Changing a nanobody against a microsporidian D-aminoacyl-tRNA deacylase

The starting design was a nanobody whose CDR2 and CDR3 loops lay against a mostly helical surface of D-aminoacyl-tRNA deacylase from Microsporidia. However plausible they seem, all structures and binding effects described here were computed, not measured.

Target sequence: MKVVLQRVKAADVYHEKKSIATIKNGYVLLVGIGKNDTQITIEKMVTKILKYKLFENWKKNIVDKNFEILVLSQFTLFAKFNGNKPDFHDARSHEEAKEHFLQAIETFKSLYDEDKIKNGIFGVHLEIELVNDGPVTIIKEF

Starting nanobody: QVQLVESGGGLVQAGGSLRLSCAASGSIDSLDAMGWYRQAPGKQRELVAAIKLKGKEKYADSVKGRFTLSRDNAKNTVYLQMNSLKPEDTAVYYCNVFLDVRYWGQGTQVTVSS

Modelled complex:
């Protein structure tokens, strides 16, 4: 599982120019699901993300701040280039990746306040508008 | 390793009460997410009641007003008080603690006779 975390002041997700999800302070979390990822992989990712101390000079986690998480599927994190065209063969299939994406959302909601967890639409073109706070961008593999 | 031991299950008549206990032992860190799930024969495991991070409680709609969570942090124990039991509450009840991953107990049988 490959994850890109951006700490944000605000974020909006649009599908066909309509806002479908909005957060204020918190994280935009881009989640790429790989072929070998399991529910255990998801649970490890969720607990780590919730524990990272990325606020108040690295002293407070997102739960301490009662901030929001916007979870987005991002299979392109598995891009490999053998030439100029990307290859995504290490990414999970579309149908299985959708199931794991929904499991990641449910897992966040089971541990944290479900009103603080927002998600995008799987498998569609999205436009993301955000204000990165810092900036702080973290790349993590699980 | 974390170990979870459920107790307090058994056979009870409809309208009766039971109190389930879940004692956690081993290396327990700062996450306070704990709860109860149940599984009836031929059905999927479902949430009954949970204490999430920061102590927010959630109950399944089918048990609201009848079941009450409590905990004793000094004993690392979670309780489920089950009142006004119905035959539909018959299931194996599993304790869950969410630390780095989910940890499950072995389950305790609750049988409610009509």
């Amino acid at each position: 599982m490959k994850v890109v975390l951006q700490r944000v002041k605000a974020a909006d997700v649009y599908h066909e120019k309509k806002s479908i999800a909005t957060i204020k302070n918190g994280y935009v979390l881009l989640v790429g699901i790989g072929k070998n990822d399991t529910q255990i992989t998801i649970e490890k990712m969720v607990t780590k993300i919730l524990k990272y101390k990325l606020f108040e000079n690295w002293k407070k986690n997102i739960v301490d701040k009662n901030f929001e998480i916007l979870v987005l599927s991002q299979f392109t994190l598995f891009a490999k280039f053998n030439g100029n065209k990307p290859d995504f063969h290490d990414a999970r299939s579309h149908e299985e990746a959708k199931e794991h994406f929904l499991q990641a959302i449910e897992t966040f909601k089971s541990l944290y306040d479900e009103d603080k967890i927002k998600n995008g639409i799987f498998g569609v073109h999205l436009e993301i508008e955000l204000v990165n706070d810092g900036p702080v961008t973290i790349i993590k593999e699980f | 390793q974390v170990q979870l031991v459920e107790s307090g299950g058994g056979l009870v008549q409809a309208g009766g009460s039971l109190r389930l206990s879940c004692a956690a032992s081993g290396s327990i860190d700062s996450l306070d997410a704990m709860g109860w799930y149940r599984q009836a024969p031929g059905k999927q495991r479902e949430l009954v009641a949970a204490i999430k991070l920061k102590g927010k409680e959630k109950y399944a709609d089918s048990v609201k007003g009848r079941f009450t969570l409590s905990r004793d942090n000094a004993k690392n124990t979670v309780y489920l008080q089950m009142n006004s039991l119905k035959p539909e509450d018959t299931a194996v009840y599993y304790c869950n603690v969410f630390l780095d991953v989910r940890y499950w107990g072995q389950g305790t049988q609750v049988t409610v006779s009509s």

Residues are numbered sequentially along each chain, not by an antibody scheme. In CDR2, Leu53 rested on target Val63 and Leu111, surrounded by four binder lysines that made polar contacts. In CDR3, Phe98 also reached target Leu111, while Asp100, Val101 and Arg102 ran along the target helix bearing Glu43, Lys44 and Thr47.

The first mutant changed Lys56 to Arg, Phe98 to Trp and Asp100 to Gly. Lys56 had formed a salt bridge with target Asp113, Phe98 had lain against target Glu43, Thr107 and Leu111, and the backbone of Asp100 had hydrogen-bonded to target Thr47. The modelled interface improved, and all three changes were kept. The new residues preserved those contacts, and Arg56 also reached target Asn66 and Tyr112, although binder Arg102 lost its salt bridge to target Glu43. The larger ring may have filled its site better, and a backbone bond needs no side chain, but no single change could be credited.

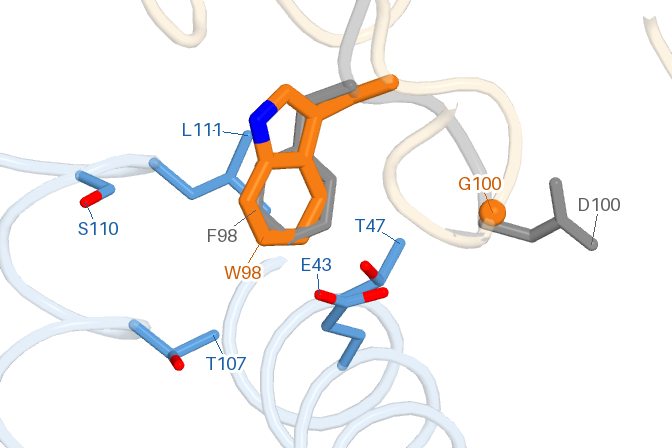
Phe98 to Trp and Asp100 to Gly, with old side chains in gray, new ones in orange, and target Glu43, Thr47, Thr107, Ser110 and Leu111 in blue. These views use one predicted model apiece and draw its polar contacts as dashes; the text goes by what most predictions agree on, which may be fewer bonds.

Next came Lys54 to Gly in CDR2, where the lysine had touched target Val63 and paired with target Asp64. The change was predicted to be beneficial and was carried forward. Gly54 only grazed Val63, and binder Arg56 shifted from target Asn66 and Tyr112 onto Asp113. An exposed salt bridge often barely repays the cost of ordering and desolvating a lysine, and glycine may have let the loop settle more comfortably.

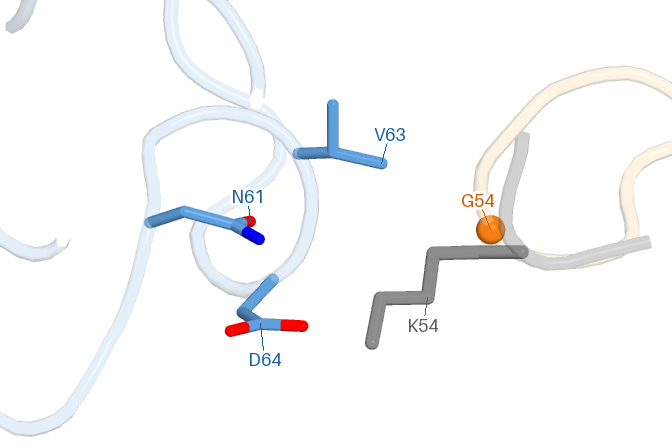
Lys54 to Gly beside target Asn61, Val63 and Asp64.

The third mutant combined Ala33 to Ser in CDR1, Gly54 to Ala and Gly100 to Thr. Ala33 and Gly54 had brushed target Leu111 and Val63, respectively, and Gly100 had made the backbone bond to target Thr47. It came out far behind in the prediction and was discarded. It could not be placed reliably on the target, so no contacts explained the loss, though either glycine may have allowed a loop shape that its replacement resisted.

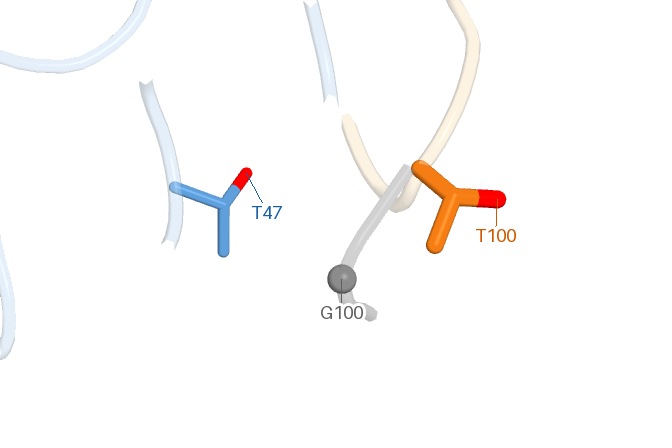
Gly100 to Thr beside target Thr47.

Val101 to Ile enlarged a CDR3 side chain that had leaned on target Glu43 and Lys44. The change was predicted to be neutral, and valine stayed. Isoleucine additionally reached target Ile40, and binder Arg102 gained a hydrogen bond to target Ser110, but these additions apparently counted for little.

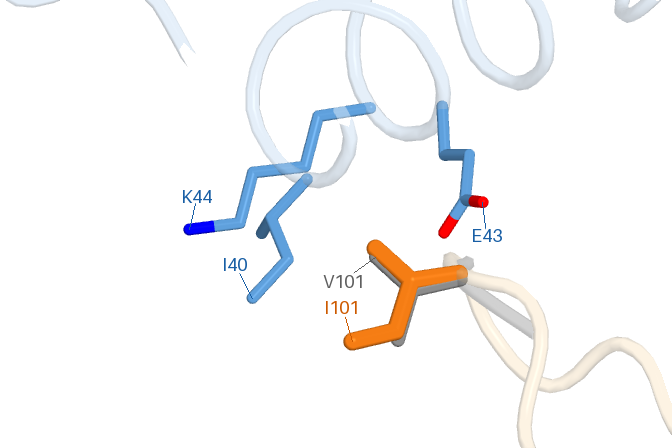
Val101 to Ile among target Ile40, Glu43 and Lys44.

Leu31 to Phe, Gly54 to Lys and Trp98 to Ile were tried together. Leu31 in CDR1 had no lasting contact, Gly54 had skimmed target Val63, and Trp98 had spanned target Glu43, Thr107 and Leu111. By the score, this mutant was inferior to the best design so far. Lys54 recovered its salt bridge to target Asp64, but Ile98 reached only Leu111. A short, branched side chain cannot cover as much surface as an indole ring, and this probably contributed, along with the loss of Gly54.

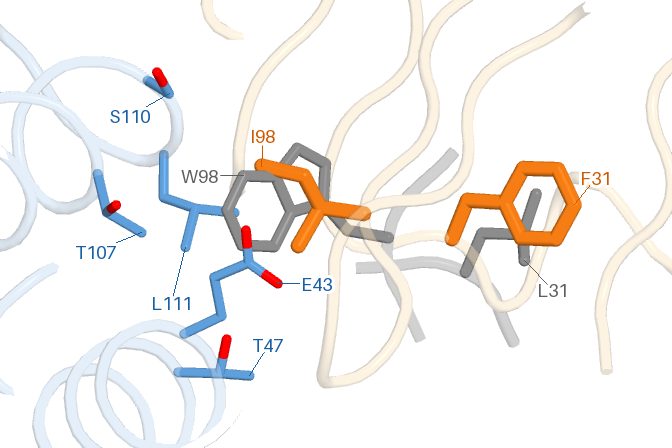
Trp98 to Ile and Leu31 to Phe, with target Glu43, Thr47, Thr107, Ser110 and Leu111.

Another mutant carried Lys52 to His, Leu53 to Phe and Arg102 to Lys. Lys52 had hydrogen-bonded to the backbone of target Lys109 and Tyr112, Leu53 had nestled among target Leu50, Val63 and Leu111, and the Arg102 backbone had bonded to target Glu43. The set was predicted to destabilize the complex severely and was dropped. No dependable binding arrangement emerged, leaving the cause open. One possibility is that histidine was too short to make the lysine's hydrogen bonds.

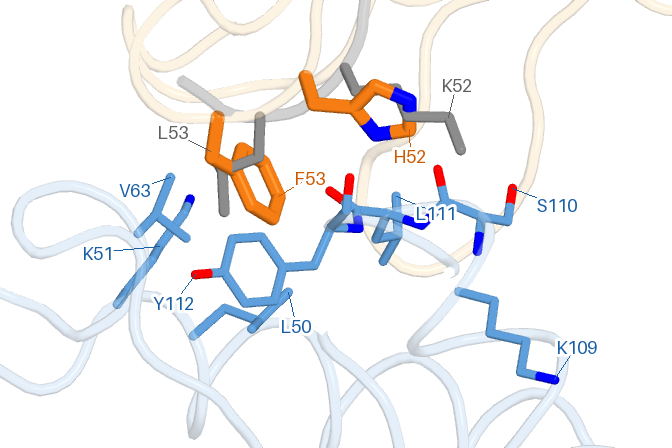
Leu53 to Phe and Lys52 to His, with target residues including Leu50, Val63, Lys109, Leu111 and Tyr112.

Lys58 to Arg altered the CDR2 residue that had formed a salt bridge with target Glu114. The modelled interface deteriorated, so lysine remained. Arg58 paired with both target Asp113 and Glu114, while binder Arg56 lost its packing against Asp113. The two arginines may have competed for the same acidic loop.

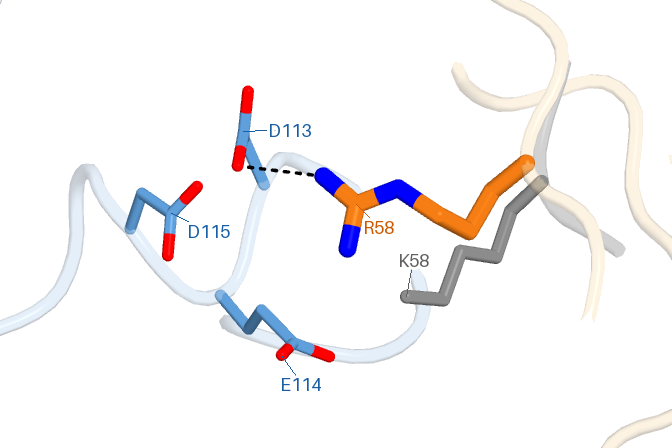
Lys58 to Arg near target Asp113, Glu114 and Asp115.

Leu53 to Phe was then tried alone. Besides touching target Leu50, Val63 and Leu111, the leucine had shared a backbone hydrogen bond with Leu111. The change was predicted to be deleterious and was not kept. Phenylalanine retained all these contacts and added target Lys51, so lost contacts were not the explanation. The rigid ring may simply have fitted this hydrophobic patch less well.

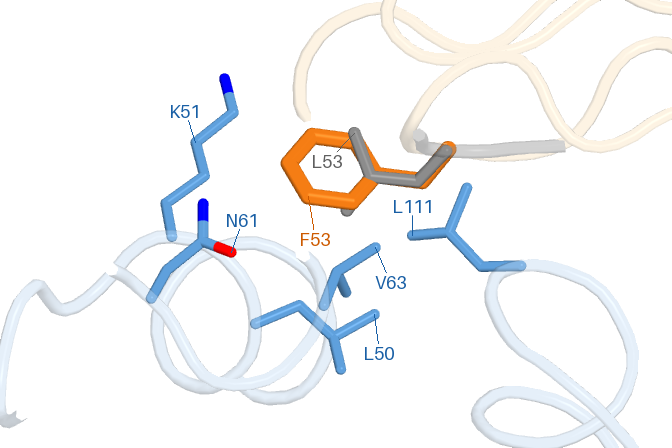
Leu53 to Phe among target Leu50, Lys51, Asn61, Val63 and Leu111.

The ninth mutant joined Asp29 to Ser in CDR1 with Leu99 to Tyr and Val101 to Ile in CDR3. Of the old residues, only Val101 had steadily touched the target, at Glu43 and Lys44. This mutant came out ahead in the prediction and became the best design so far. Ile101 again reached target Ile40, binder Lys52 and Arg56 gained salt bridges to target Glu114, and Lys52 also settled against target Leu111. Ser29 and Tyr99 made no lasting contact. Since Ile101 alone had been neutral, they may have acted indirectly on the loops, alone or together with it.

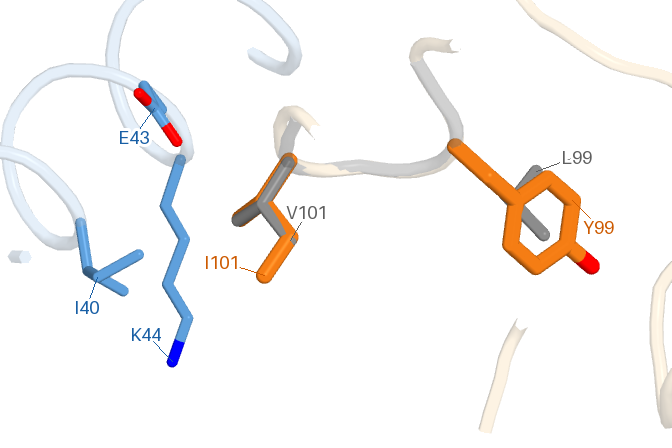
Val101 to Ile and Leu99 to Tyr, with target Ile40, Glu43 and Lys44.

Asp32 to Gly, Arg56 to Tyr and Ile101 to Pro followed. Asp32 in CDR1 had paired with target Lys51, Arg56 had paired with target Asp113 and Glu114, and Ile101 had covered target Ile40, Glu43 and Lys44. The mutant was far inferior by the score and was set aside. Its position on the target was too uncertain to reveal a cause. Removing two complementary charges could have mattered, as could a proline constraining the CDR3 backbone.

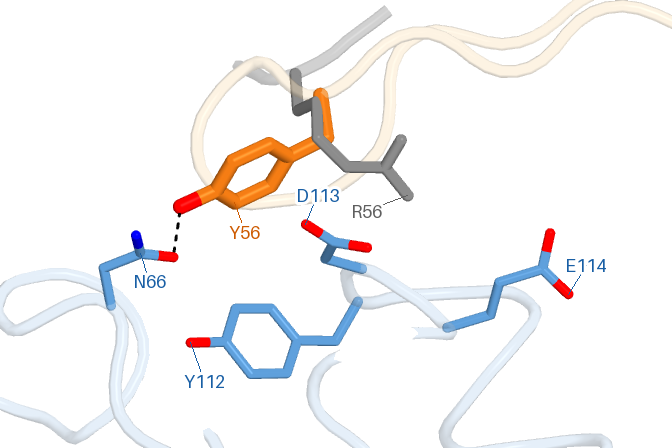
Arg56 to Tyr near target Asn66, Tyr112, Asp113 and Glu114.

The next changes were Met34 to Val in CDR1, with Arg56 to Lys and Glu57 to Leu in CDR2. Only Arg56 had engaged the target consistently, through Asp113 and Glu114. Together they were predicted to stabilize the complex, and all were adopted. Lys56 held on to Asp113, neither it nor binder Lys52 now paired with Glu114, and Val34 and Leu57 had no persistent target partner. The contacts did not account for the gain, although removing the negative charge of Glu57 near an acidic target loop may have helped.

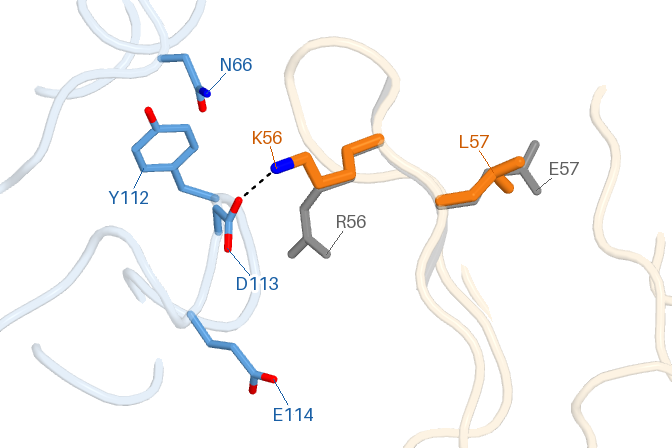
Arg56 to Lys and Glu57 to Leu, with target Asn66, Tyr112, Asp113 and Glu114.

The twelfth mutant changed Asp32 to Ser, Leu53 to Val and Gly100 to Lys. Asp32 had formed its salt bridge with target Lys51, Leu53 had touched target Leu50, Lys51, Val63 and Leu111, and Gly100 had bonded to target Thr47. The modelled interface deteriorated sharply, and the mutant was discarded. The salt bridge disappeared, and Val53 lost Leu50 and Lys51 while gaining target Tyr112. Lys100 kept the backbone bond, but neighboring Ile101 left target Ile40. Several losses probably added up.

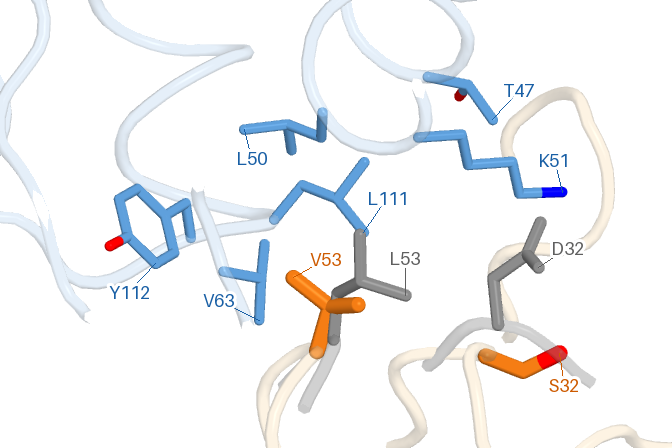
Leu53 to Val and Asp32 to Ser, with target Thr47, Leu50, Lys51, Val63, Leu111 and Tyr112.

Leu53 to Asn put a polar side chain of similar size where leucine had met target Leu50, Lys51, Val63 and Leu111. It was predicted to be strongly deleterious, and leucine was retained. Asn53 kept the backbone bond and its contact with Leu111 but lost the other partners, and binder Ile101 again left target Ile40. An amide is costly to bury against nonpolar groups. Taken with the phenylalanine mutant, this suggested that both hydrophobicity and shape mattered here.

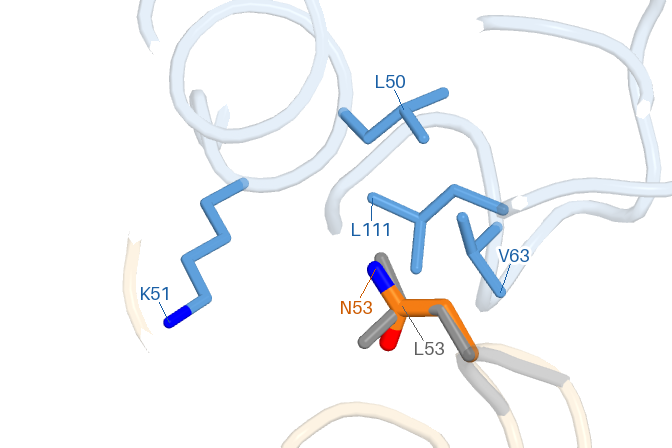
Leu53 to Asn among target Leu50, Lys51, Val63 and Leu111.

Gly54 to Lys and Trp98 to Ile were then combined with Ile101 to Val. Gly54 had lightly touched target Val63, Trp98 had covered target Glu43, Thr107 and Leu111, and Ile101 had lain along target Ile40, Glu43 and Lys44. In the prediction, the mutant fell far behind the best design so far. Ile98 again kept only Leu111, and Val101 lost Ile40. New salt bridges, from Lys54 to target Asp64 and from binder Arg102 to target Glu43, apparently could not make up for the reduced packing and the missing glycine.

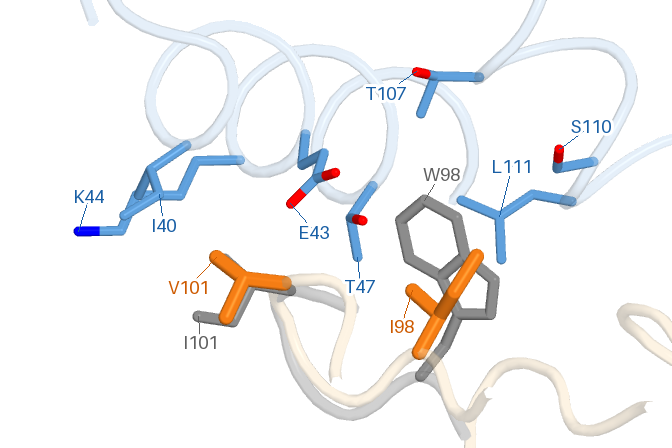
Trp98 to Ile and Ile101 to Val, with target residues including Ile40, Glu43, Lys44, Thr107 and Leu111.

Lys52 to Glu reversed the charge of a residue that had bonded to the backbone of target Lys109 and Tyr112 and lain across target Ser110 and Leu111. The change was predicted to destabilize the complex greatly and was dropped. Glu52 made only glancing contact with target Leu111, Tyr112 and Asp113. Lysine can donate hydrogen bonds to the carbonyls exposed at the end of a helix, whereas a carboxylate cannot, and the nearby target acids probably repelled it as well.

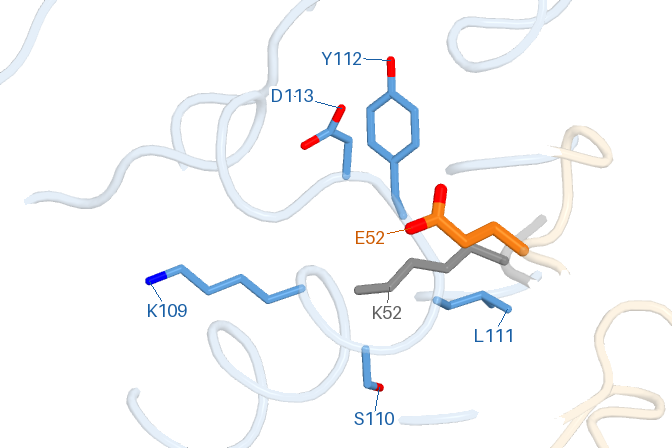
Lys52 to Glu beside target Lys109, Ser110, Leu111, Tyr112 and Asp113.

Gly54 to Lys was also tried by itself, replacing a residue that had scarcely met target Val63. The mutant was inferior by the score, so glycine stayed. Lys54 rested against Val63, this time without a salt bridge to target Asp64. Glycine had thus been preferred to lysine in two backgrounds, with or without that bridge, which pointed to loop conformation as the likely reason.

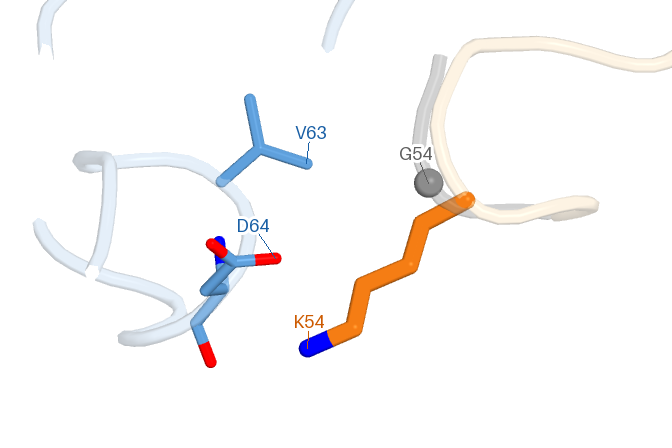
Gly54 to Lys beside target Val63 and Asp64.

The best design overall was the eleventh mutant, which was far superior to the start by the score and had a confidently predicted interface. It carried Asp29 to Ser, Met34 to Val, Lys54 to Gly, Glu57 to Leu, Phe98 to Trp, Leu99 to Tyr, Asp100 to Gly and Val101 to Ile, with position 56 back at lysine.

Final nanobody: QVQLVESGGGLVQAGGSLRLSCAASGSISSLDAVGWYRQAPGKQRELVAAIKLGGKLKYADSVKGRFTLSRDNAKNTVYLQMNSLKPEDTAVYYCNVWYGIRYWGQGTQVTVSS

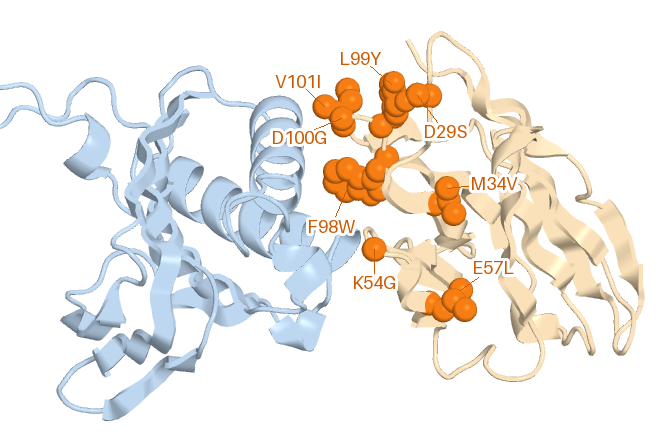
The whole final complex, with the target in pale blue, the binder in pale orange and the side chains that differ from the start as orange spheres.

The predictions favored a binder that closed around target Leu111 with both CDR2 and CDR3. In CDR2, they favored lysine at 52 to bond to the target backbone, leucine at 53 to fit the patch formed by target Leu50, Val63 and Leu111, and glycine at 54. In CDR3, the better designs had a broad aromatic ring at 98, glycine at 100, valine or isoleucine at 101, and backbone bonds from 100 and 102 to target Thr47 and Glu43. Around this core they kept an acid at 32 facing target Lys51 and a base at 56 facing target Asp113. The preferences at 32, 56, 98 and 100 rested only on combined changes and were less certain.

The predictions disfavored an acid at binder position 52, asparagine or phenylalanine at 53, lysine at 54, arginine at 58 and, probably, a smaller aliphatic side chain at 98. Extra salt bridges were a poor guide to predicted binding, which appeared to depend more on well-fitted packing and on hydrogen bonds involving the backbone.